# Side-chain and backbone recognition of an HPt domain by an antibody Fv

A site made of small alanines, polar amides, acidic side chains and exposed backbone offers little hydrophobic surface to bury, and its polar groups need new partners once water is displaced. An antibody Fv faced this problem on an HPt domain-containing protein from Alteromonadaceae. Every structure and binding verdict here came from computational prediction, not measurement.

Target sequence: MVLDKQEALDRLGGNIDLLKMLVTKFVGDYQAIPQDINQFLAAGNTEEALRYVHSIKGAAANLGMHDLMQSAKVCEDNIRANNSLTDSEISELDNAYQAVVSASQQL

Starting design: VH: EVQLVESGGGLVQPDGSLRLSCAVSGYDKDIGALMNWIRQTPGKGLEWVASVAKLMAPKYNPSVKGRITISRDGSKNTFYLQMNSLRAEDTAVYYCAKLEELNNLVVIAVWGQGTLVTVSS VL: DIQLTQSPSSLSASVGDRVTITCRASKSLKYKSNSLLNWYQQKPGRAPKLLIYAADNLASGVPSRFSGSGSGTDFTLTISSLQPEDFATYYCQQSYYPEYTFGQGTKVEIK

Folding the sequences together gives this model.
Amino acid sequence: MVLDKQEALDRLGGNIDLLKMLVTKFVGDYQAIPQDINQFLAAGNTEEALRYVHSIKGAAANLGMHDLMQSAKVCEDNIRANNSLTDSEISELDNAYQAVVSASQQL
Amino acid sequence: EVQLVESGGGLVQPDGSLRLSCAVSGYDKDIGALMNWIRQTPGKGLEWVASVAKLMAPKYNPSVKGRITISRDGSKNTFYLQMNSLRAEDTAVYYCAKLEELNNLVVIAVWGQGTLVTVSS
Amino acid sequence: DIQLTQSPSSLSASVGDRVTITCRASKSLKYKSNSLLNWYQQKPGRAPKLLIYAADNLASGVPSRFSGSGSGTDFTLTISSLQPEDFATYYCQQSYYPEYTFGQGTKVEIK
């Protein structure tokens, strides 16, 4: 599910204006996922990279963005296991984010 | 103080193979930061070839993909560029270069002195 | 793939001259509040040396006569009063994508 509006609304007590505001902020905060992740990994900052993908996962879960949450979990699990992230994994995360951006325009 | 020393350059025939090494000194720990091979020719100037980091899968310039492999040995702080099926256009000075974090941004900040690879019949 | 075009390809100047070199990117290099365009100096037989990072930040140990400016796609390296040791080739380089690219270089020669 790219964006489960009803699940997110239920979590927010039916407040659609709050949902719209939170989704807008989330979209703005994560508009540069490949650059952000590559910045942290290229610097060797494992802890910052982990914190970054964990934050995406948590926010996506709270906002009903299940596909994005799952893509972030893949990145999180690999970083925790000291496995390299591939270009494919990073692009899949960004693709899931872009799908959320498109879906959010229907709110 | 971090220093990079390349080695393994030399004269090689077309279709030959060569392995370049980049030794990192002044740093005792396993290097997690992105390490790069960048080559320089008079006709193309500076050209990024390949890169690798602890948590990033290797990346390659399409112009060398399939013929060149980058690898790291974290226990020795050494990075390698294996070059196969060499061509005349691979003749260049090959630099090893390391990213550093400056003001929360990554930038190529440390370069070795380079090693010359000459592909000639 | 981001193309970087430097201008001019070469120039001749005298000691004390103000020198400007431009770099144009085929796509915006803006990342948050920074533009990820770097400048390097290279003397013959030596490795490149970082001068400016993120468009306008002077690298450690680089003389204050060097400065960078610009944002997005258009960038400038300025040497306010050219010194004998500044005769070299200058390269711009983008770090927006990890598939790094360089400008073709600008050679600064003594007039």
């Amino acid at each position: 599910m790219v964006l489960d509006k009803q699940e997110a609304l239920d979590r927010l007590g039916g407040n659609i204006d709050l949902l719209k505001m939170l989704v807008t902020k989330f979209v703005g905060d994560y508009q540069a996922i490949p650059q952000d992740i590559n910045q942290f990994l290229a610097a060797g900052n494992t802890e910052e990279a982990l914190r970054y993908v964990h934050s995406i996962k948590g926010a996506a879960a709270n906002l009903g963005m299940h596909d994005l949450m799952q893509s972030a979990k893949v990145c999180e699990d690999n970083i925790r296991a000291n496995n390299s992230l591939t270009d494919s994994e990073i692009s899949e995360l960004d693709n899931a984010y872009q799908a959320v951006v498109s879906a959010s325009q229907q709110l | 103080e971090v220093q990079l020393v390349e080695s393994g350059g030399g004269l090689v025939q077309p279709d030959g193979s060569l392995r370049l090494s980049c030794a990192v000194s002044g740093y005792d720990k396993d290097i997690g930061a992105l390490m790069n091979w960048i080559r320089q020719t008079p006709g193309k100037g500076l050209e990024w070839v390949a890169s690798v980091a602890k948590l990033m899968a290797p990346k390659y310039n399409p112009s060398v993909k399939g013929r060149i492999t980058i690898s790291r040995d974290g226990s020795k702080n050494t990075f390698y560029l294996q070059m196969n099926s060499l061509r005349a256009e691979d003749t260049a000075v090959y630099y090893c270069a390391k990213l550093e974090e400056l003001n929360n941004l990554v930038v190529i900040a440390v370069w070795g002195q380079g090693t010359l690879v000459t592909v000639s019949s | 793939d981001i193309q970087l075009t430097q201008s001019p390809s070469s120039l001749s100047a005298s000691v004390g001259d103000r020198v400007t070199i431009t770099c144009r990117a085929s796509k915006s290099l803006k990342y948050k509040s920074n533009s990820l365009l770097n400048w390097y100096q290279q003397k013959p037989g030596r490795a490149p040396k970082l001068l400016i990072y993120a468009a306008d930040n002077l690298a450690s140990g680089v003389p204050s006569r060097f400065s960078g400016s610009g944002s997005g796609t258009d960038f400038t390296l300025t040497i306010s009063s050219l010194q004998p040791e500044d005769f070299a080739t200058y390269y711009c380089q983008q770090s927006y994508y990890p598939e790094y690219t360089f400008g073709q270089g600008t050679k600064v020669e003594i007039k």

Binder residues are marked HC (heavy chain) or LC (light chain), and all others belong to the target. Numbering is sequential along each chain and follows no antibody scheme. Each trial was made on, and compared with, the working design, meaning the best one so far.

## CDR-H2 and its neighbours

In trial 1, applying HC A33->S + HC A57->T made predicted binding fall sharply. HC A33 had grazed target A42, A43 and G44, while HC A57 had shared a main-chain hydrogen bond with L85 and rested against T86. The variant could not be placed reliably on the target. Either new hydroxyl might have lacked a partner, but the two effects were not separable.

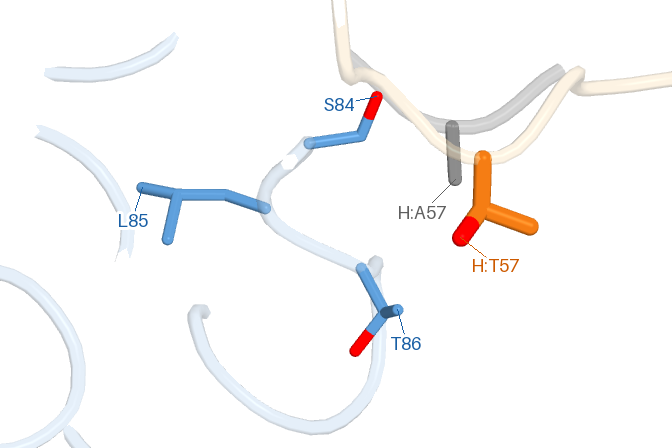
HC A57->T overlaid on the working design's pose near target S84, L85 and T86, with the old side chain gray, the new one orange and target residues blue. Only one of the repeated predictions is pictured each time, with dashes for its possible hydrogen bonds; the text follows the consensus of the predictions, so the two can differ.

In the HC M56->L + HC V106->S variant of trial 2, predicted recognition of the target was essentially intact. HC L56 kept methionine's contacts with target L41 and A42 but not N38. HC S106 traded valine's packing against Q39, A42 and A43 for hydrogen bonds to Q39, which may have offset the loss. Neither mutation was kept.

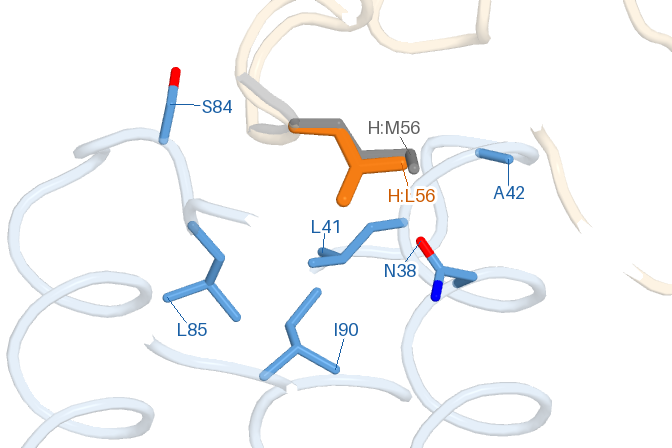
HC M56->L beside target N38, L41 and A42.

The main finding for HC L55->M, trial 3, was that it weakened the modelled interaction. Methionine retained target L41, T46 and the main-chain bond to L85, and touched G44 and N83 instead of N82. However, HC K54 lost its backbone hydrogen bond to S84, and HC A57 lost both L85 and T86. The longer side chain probably shifted the loop, so leucine stayed.

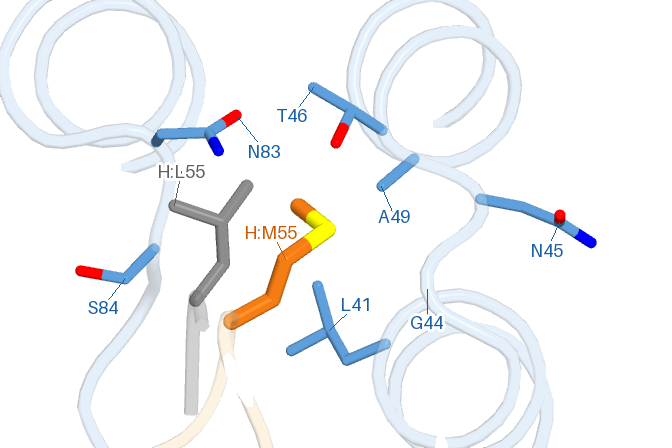
HC L55->M among target L41, G44, T46 and N83.

In trial 4, the predicted effect of HC L55->F + LC P98->S on binding was strongly detrimental. HC L55 had nestled among target L41, T46 and N82, and LC P98 had lain against N38. No dependable complex emerged. The aromatic ring may have been too bulky, or removing proline may have loosened CDR-L3.

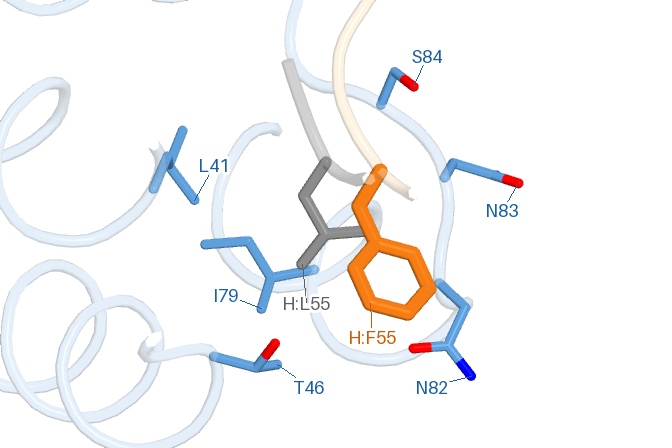
HC L55->F overlaid on the working design's pose near target L41, T46 and N82.

When HC A33->S + HC A57->P was applied in trial 5, computed binding dropped steeply, and the binding geometry became uncertain. Proline lacks an amide hydrogen and restricts the backbone, so it could have disrupted the pairing of HC A57 with target L85. The serine shared with trial 1 was also a candidate.

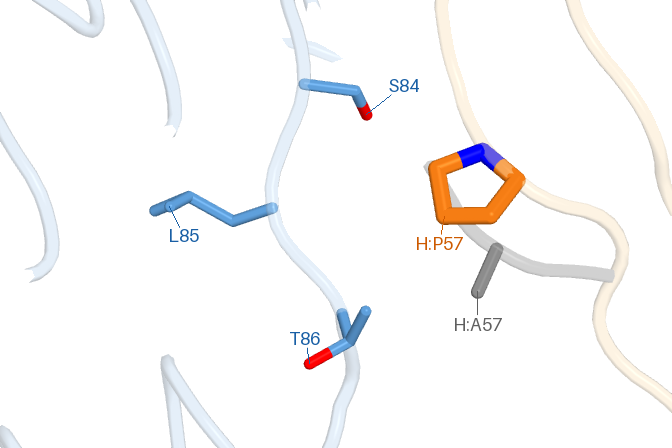
HC A57->P beside target S84, L85 and T86.

## CDR-H3 and the light chain along the target helix

In the HC V106->Y + LC Y31->E variant of trial 6, predicted recognition was much poorer. HC V106 had covered target Q39, A42 and A43, while LC Y31 had lain across A32, Q35 and D36 and hydrogen-bonded to D36. The new contacts could not be assigned. Glutamate may have been repelled by D36, and the introduced tyrosine may have crowded the helix.

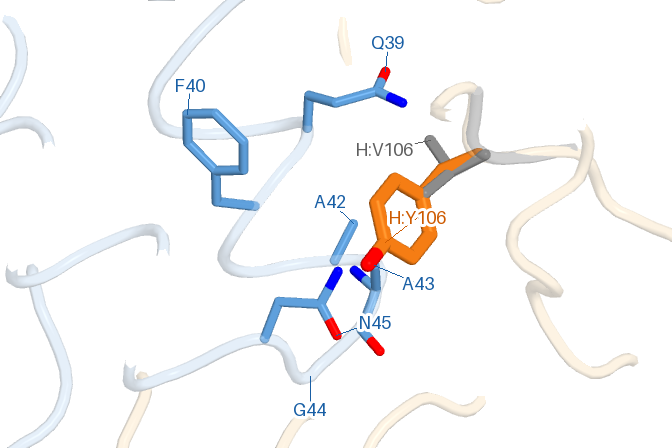
HC V106->Y overlaid on the working design's pose near target Q39, A42 and A43.

The point to note about HC L105->E, trial 7, was that it greatly weakened the predicted interaction. Leucine had only brushed target Q39, yet the variant had no well-defined placement. That slight contact did not explain the loss. Added negative charge near an acidic surface, or a change in CDR-H3 shape, might have been responsible.

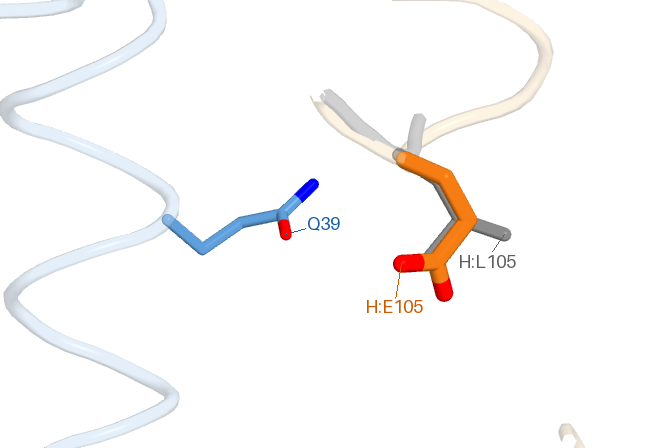
HC L105->E overlaid on the working design's pose near target Q39.

In trial 8, the effect of HC G32->S + HC L105->N on computed binding was detrimental. Glycine had skimmed target L41 and G44, whereas serine made no lasting contact. HC N105 gained a backbone hydrogen bond to Q39, as did LC Y96 to Q35, and new packing appeared at N38 and D87. Against this, HC L34 lost its main-chain bond to A42, HC K54 its bond to S84, and HC M56 its contact with A42. The original contacts apparently mattered more than their replacements.

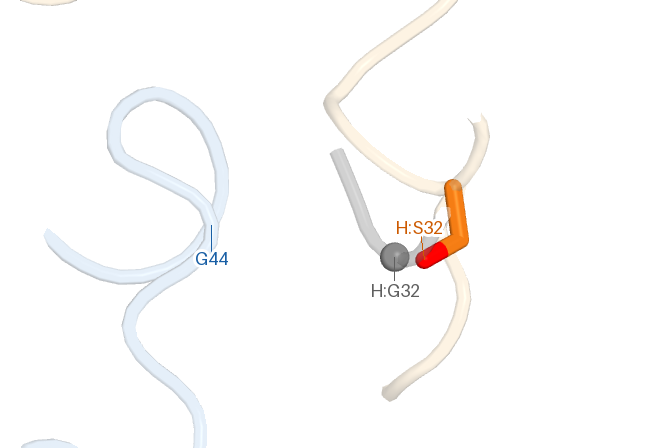
HC G32->S beside target G44.

With HC V106->S + LC Y31->H applied in trial 9, predicted binding went down sharply. Histidine kept target Q35 and the hydrogen bond to D36 but no longer packed against A32 or D36. Serine only grazed Q39 and A43, without the hydrogen bonds of trial 2, and HC A57 lost T86. Because the same serine had been tolerated earlier, the smaller ring, or the two losses of packing together, seemed the likelier cause.

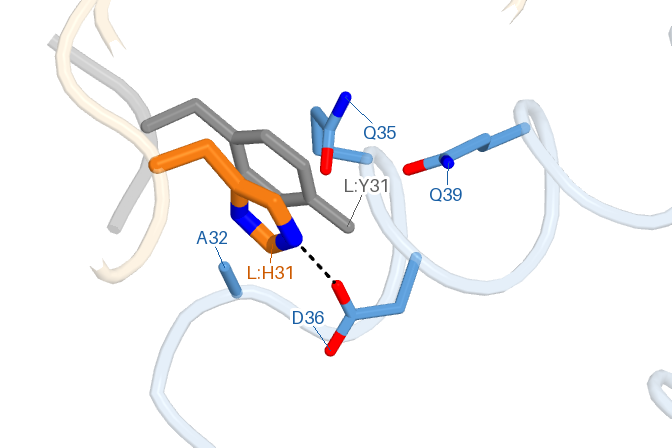
LC Y31->H beside target A32, Q35, D36 and Q39.

In the HC M56->F + LC Y96->K variant of trial 10, modelled recognition was far poorer. HC M56 had contacted target N38, L41 and A42, and LC Y96 had leaned on Q35. No trustworthy arrangement replaced these contacts. A rigid ring may not have fitted where methionine and leucine did, or lysine may have substituted poorly for tyrosine's flat face.

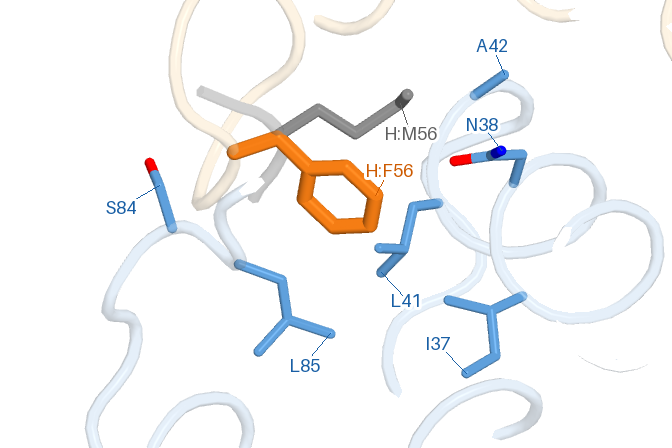
HC M56->F overlaid on the working design's pose near target N38, L41 and A42.

## The helix end around target A42

The main finding for HC A33->S + HC L34->P, trial 11, was that it severely weakened the predicted interaction. HC L34 had held target A42 through both packing and a main-chain hydrogen bond, and the variant found no convincing position. Helix ends expose carbonyls to which proline cannot donate, a plausible cause, although HC S33 again confounded the result.

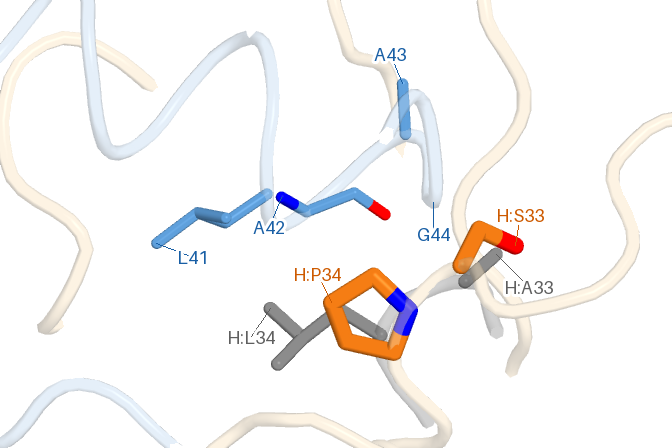
HC A33->S + HC L34->P overlaid on the working design's pose near target L41, A42, A43 and G44.

In trial 12, the predicted effect of HC L34->M on binding was favorable, and this variant became the working design. Methionine made the same main-chain bond and packing contact with target A42 as leucine, so the contacts did not explain the gain. Its flexible, unbranched chain may simply have fitted more easily.

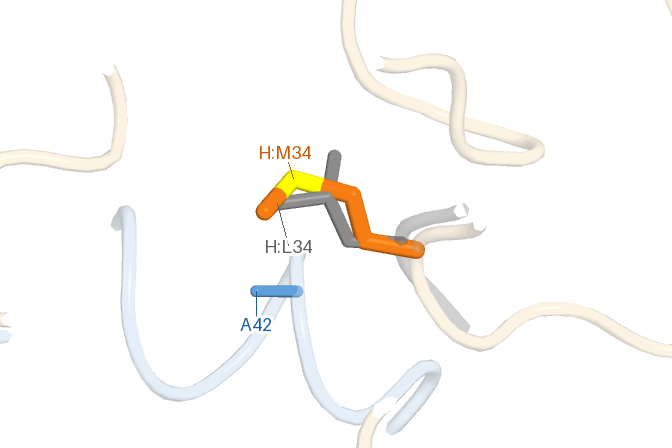
HC L34->M beside target A42.

Applying HC V106->T + LC Y96->R in trial 13 lowered predicted binding. In the working design, HC V106 covered target Q39, A42 and A43 and made a backbone hydrogen bond to Q39. Threonine hydrogen-bonded to Q39 but packed only against A43. Arginine still lay against Q35, while LC Y31 lost A32, LC P98 lost N38, and LC E99 was no longer near D87. Thinner packing along the helix was a likely cause, attributable to either mutation.

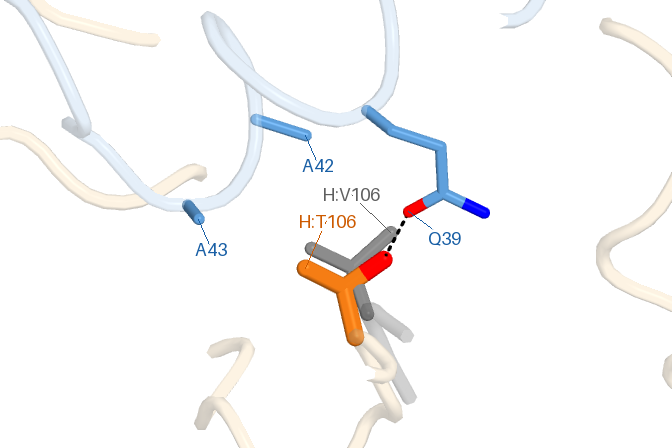
HC V106->T beside target Q39, A42 and A43.

In the HC K54->L + HC V106->L variant of trial 14, computed recognition was much poorer, and no reliable complex was obtained. HC K54 had made a backbone hydrogen bond to target S84, and HC V106 had sat closely against the helix. The larger leucine may have crowded that spot, or losing lysine's positive charge may have been costly near an acidic target surface.

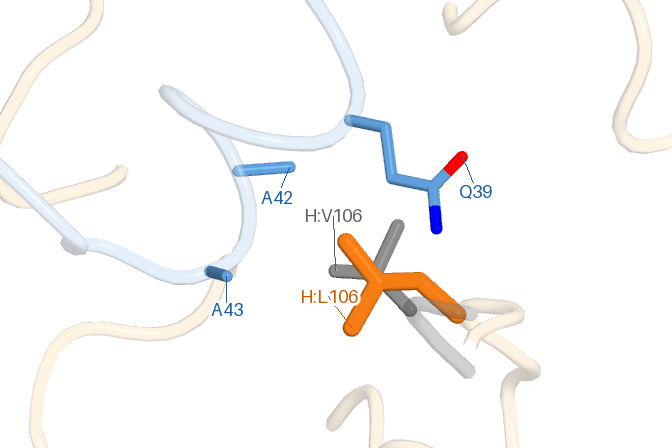
HC V106->L overlaid on the working design's pose near target Q39, A42 and A43.

## The L85 to D87 segment and the adjacent helix end

The point to note about LC E99->D, trial 15, was that it left the predicted interaction about the same. Glutamate had been close to the similarly charged target D87, whereas the shorter aspartate made no persistent contact. Any repulsion was probably minor, perhaps because HC K59 formed a salt bridge with D87. The mutation was not kept.

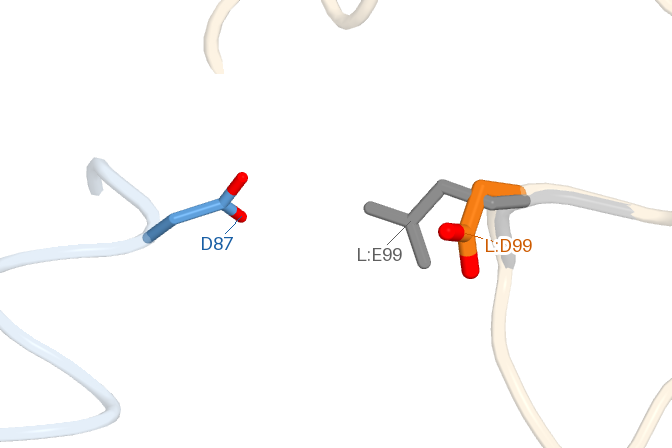
LC E99->D with target D87.

In trial 16, the effect of HC L55->G + LC P98->S on modelled binding was strongly detrimental. The mutations removed side chains that had touched target T46, N82 and N38, and the variant's placement was unresolved. Both could also have made their loops more flexible. As in trial 4, the change at HC 55 could not be separated from the loss of proline.

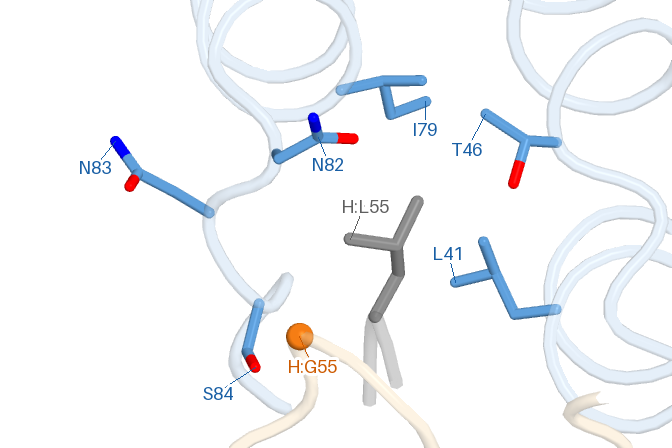
HC L55->G overlaid on the working design's pose near target L41, T46 and N82.

When HC A33->Q + HC L99->I was applied in trial 17, predicted binding went up, and both mutations joined the working design. Glutamine packed against target A43, which alanine had only brushed. Isoleucine merely skimmed A42 and A43, where leucine had rested on A42, and HC E101 recovered a contact with A43 seen in the starting design. Better coverage of A43 plausibly explained the gain, but neither mutation was tested alone.

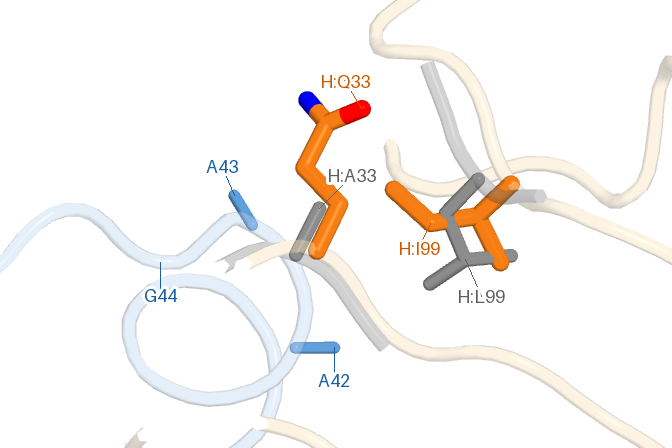
HC A33->Q + HC L99->I beside target A42, A43 and G44.

In the HC A57->T variant of trial 18, predicted recognition was about unchanged, and alanine was retained. Threonine preserved the main-chain bond to target L85 and the contact with T86, while HC K54 regained its bond to S84. This tolerance cast suspicion on HC A33->S in trial 1, although the background differed. Since glutamine had been accepted at HC 33, size alone was unlikely to be serine's problem.

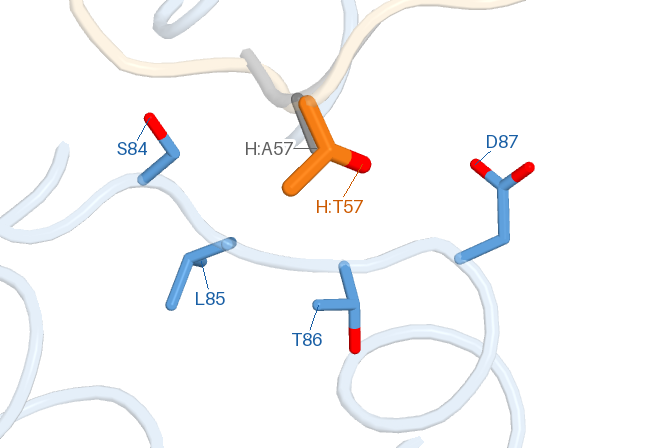
HC A57->T beside target S84, L85, T86 and D87.

## The whole interface

The best design came from trial 17 and carried HC A33->Q + HC L34->M + HC L99->I. It was predicted to bind better than the starting design, with moderate confidence in the modelled interface.

Final design: VH: EVQLVESGGGLVQPDGSLRLSCAVSGYDKDIGQMMNWIRQTPGKGLEWVASVAKLMAPKYNPSVKGRITISRDGSKNTFYLQMNSLRAEDTAVYYCAKIEELNNLVVIAVWGQGTLVTVSS VL: DIQLTQSPSSLSASVGDRVTITCRASKSLKYKSNSLLNWYQQKPGRAPKLLIYAADNLASGVPSRFSGSGSGTDFTLTISSLQPEDFATYYCQQSYYPEYTFGQGTKVEIK

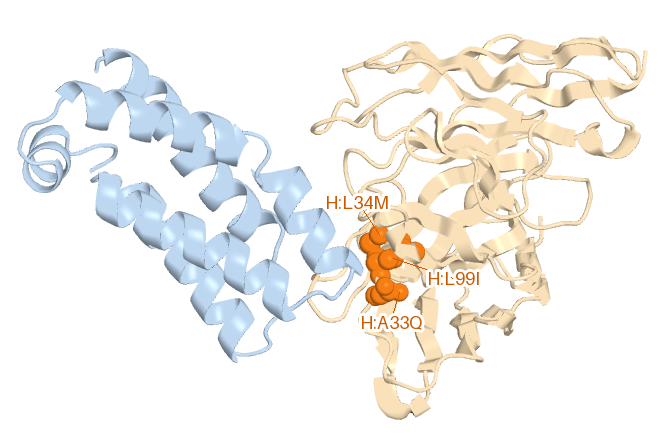
The final complex, with the target pale blue, the binder pale orange and side chains that differ from the start as orange spheres.

The predictions favored a binder that paired with exposed target backbone, through HC 34 at A42 and through HC 55 and HC 57 at L85. Around these bonds they favored methionine at HC 34, leucine at HC 55 and an aliphatic chain such as methionine at HC 56, with alanine or threonine acceptable at HC 57. Glutamine at HC 33 together with isoleucine at HC 99 suited the helix end. Along the helix, the best design retained compact HC V106, aromatic LC Y31 and LC Y96, and rigid LC P98, while LC K32 and HC K59 supplied positive partners for target D36 and D87.

The predictions disfavored methionine at HC 55 and glutamate at HC 105, each tested alone. Paired mutations argued less directly against serine at HC 33, proline at HC 34 or HC 57, larger side chains at HC 106, aromatic rings at HC 55 or HC 56, and replacing the light chain's contacting tyrosines or proline.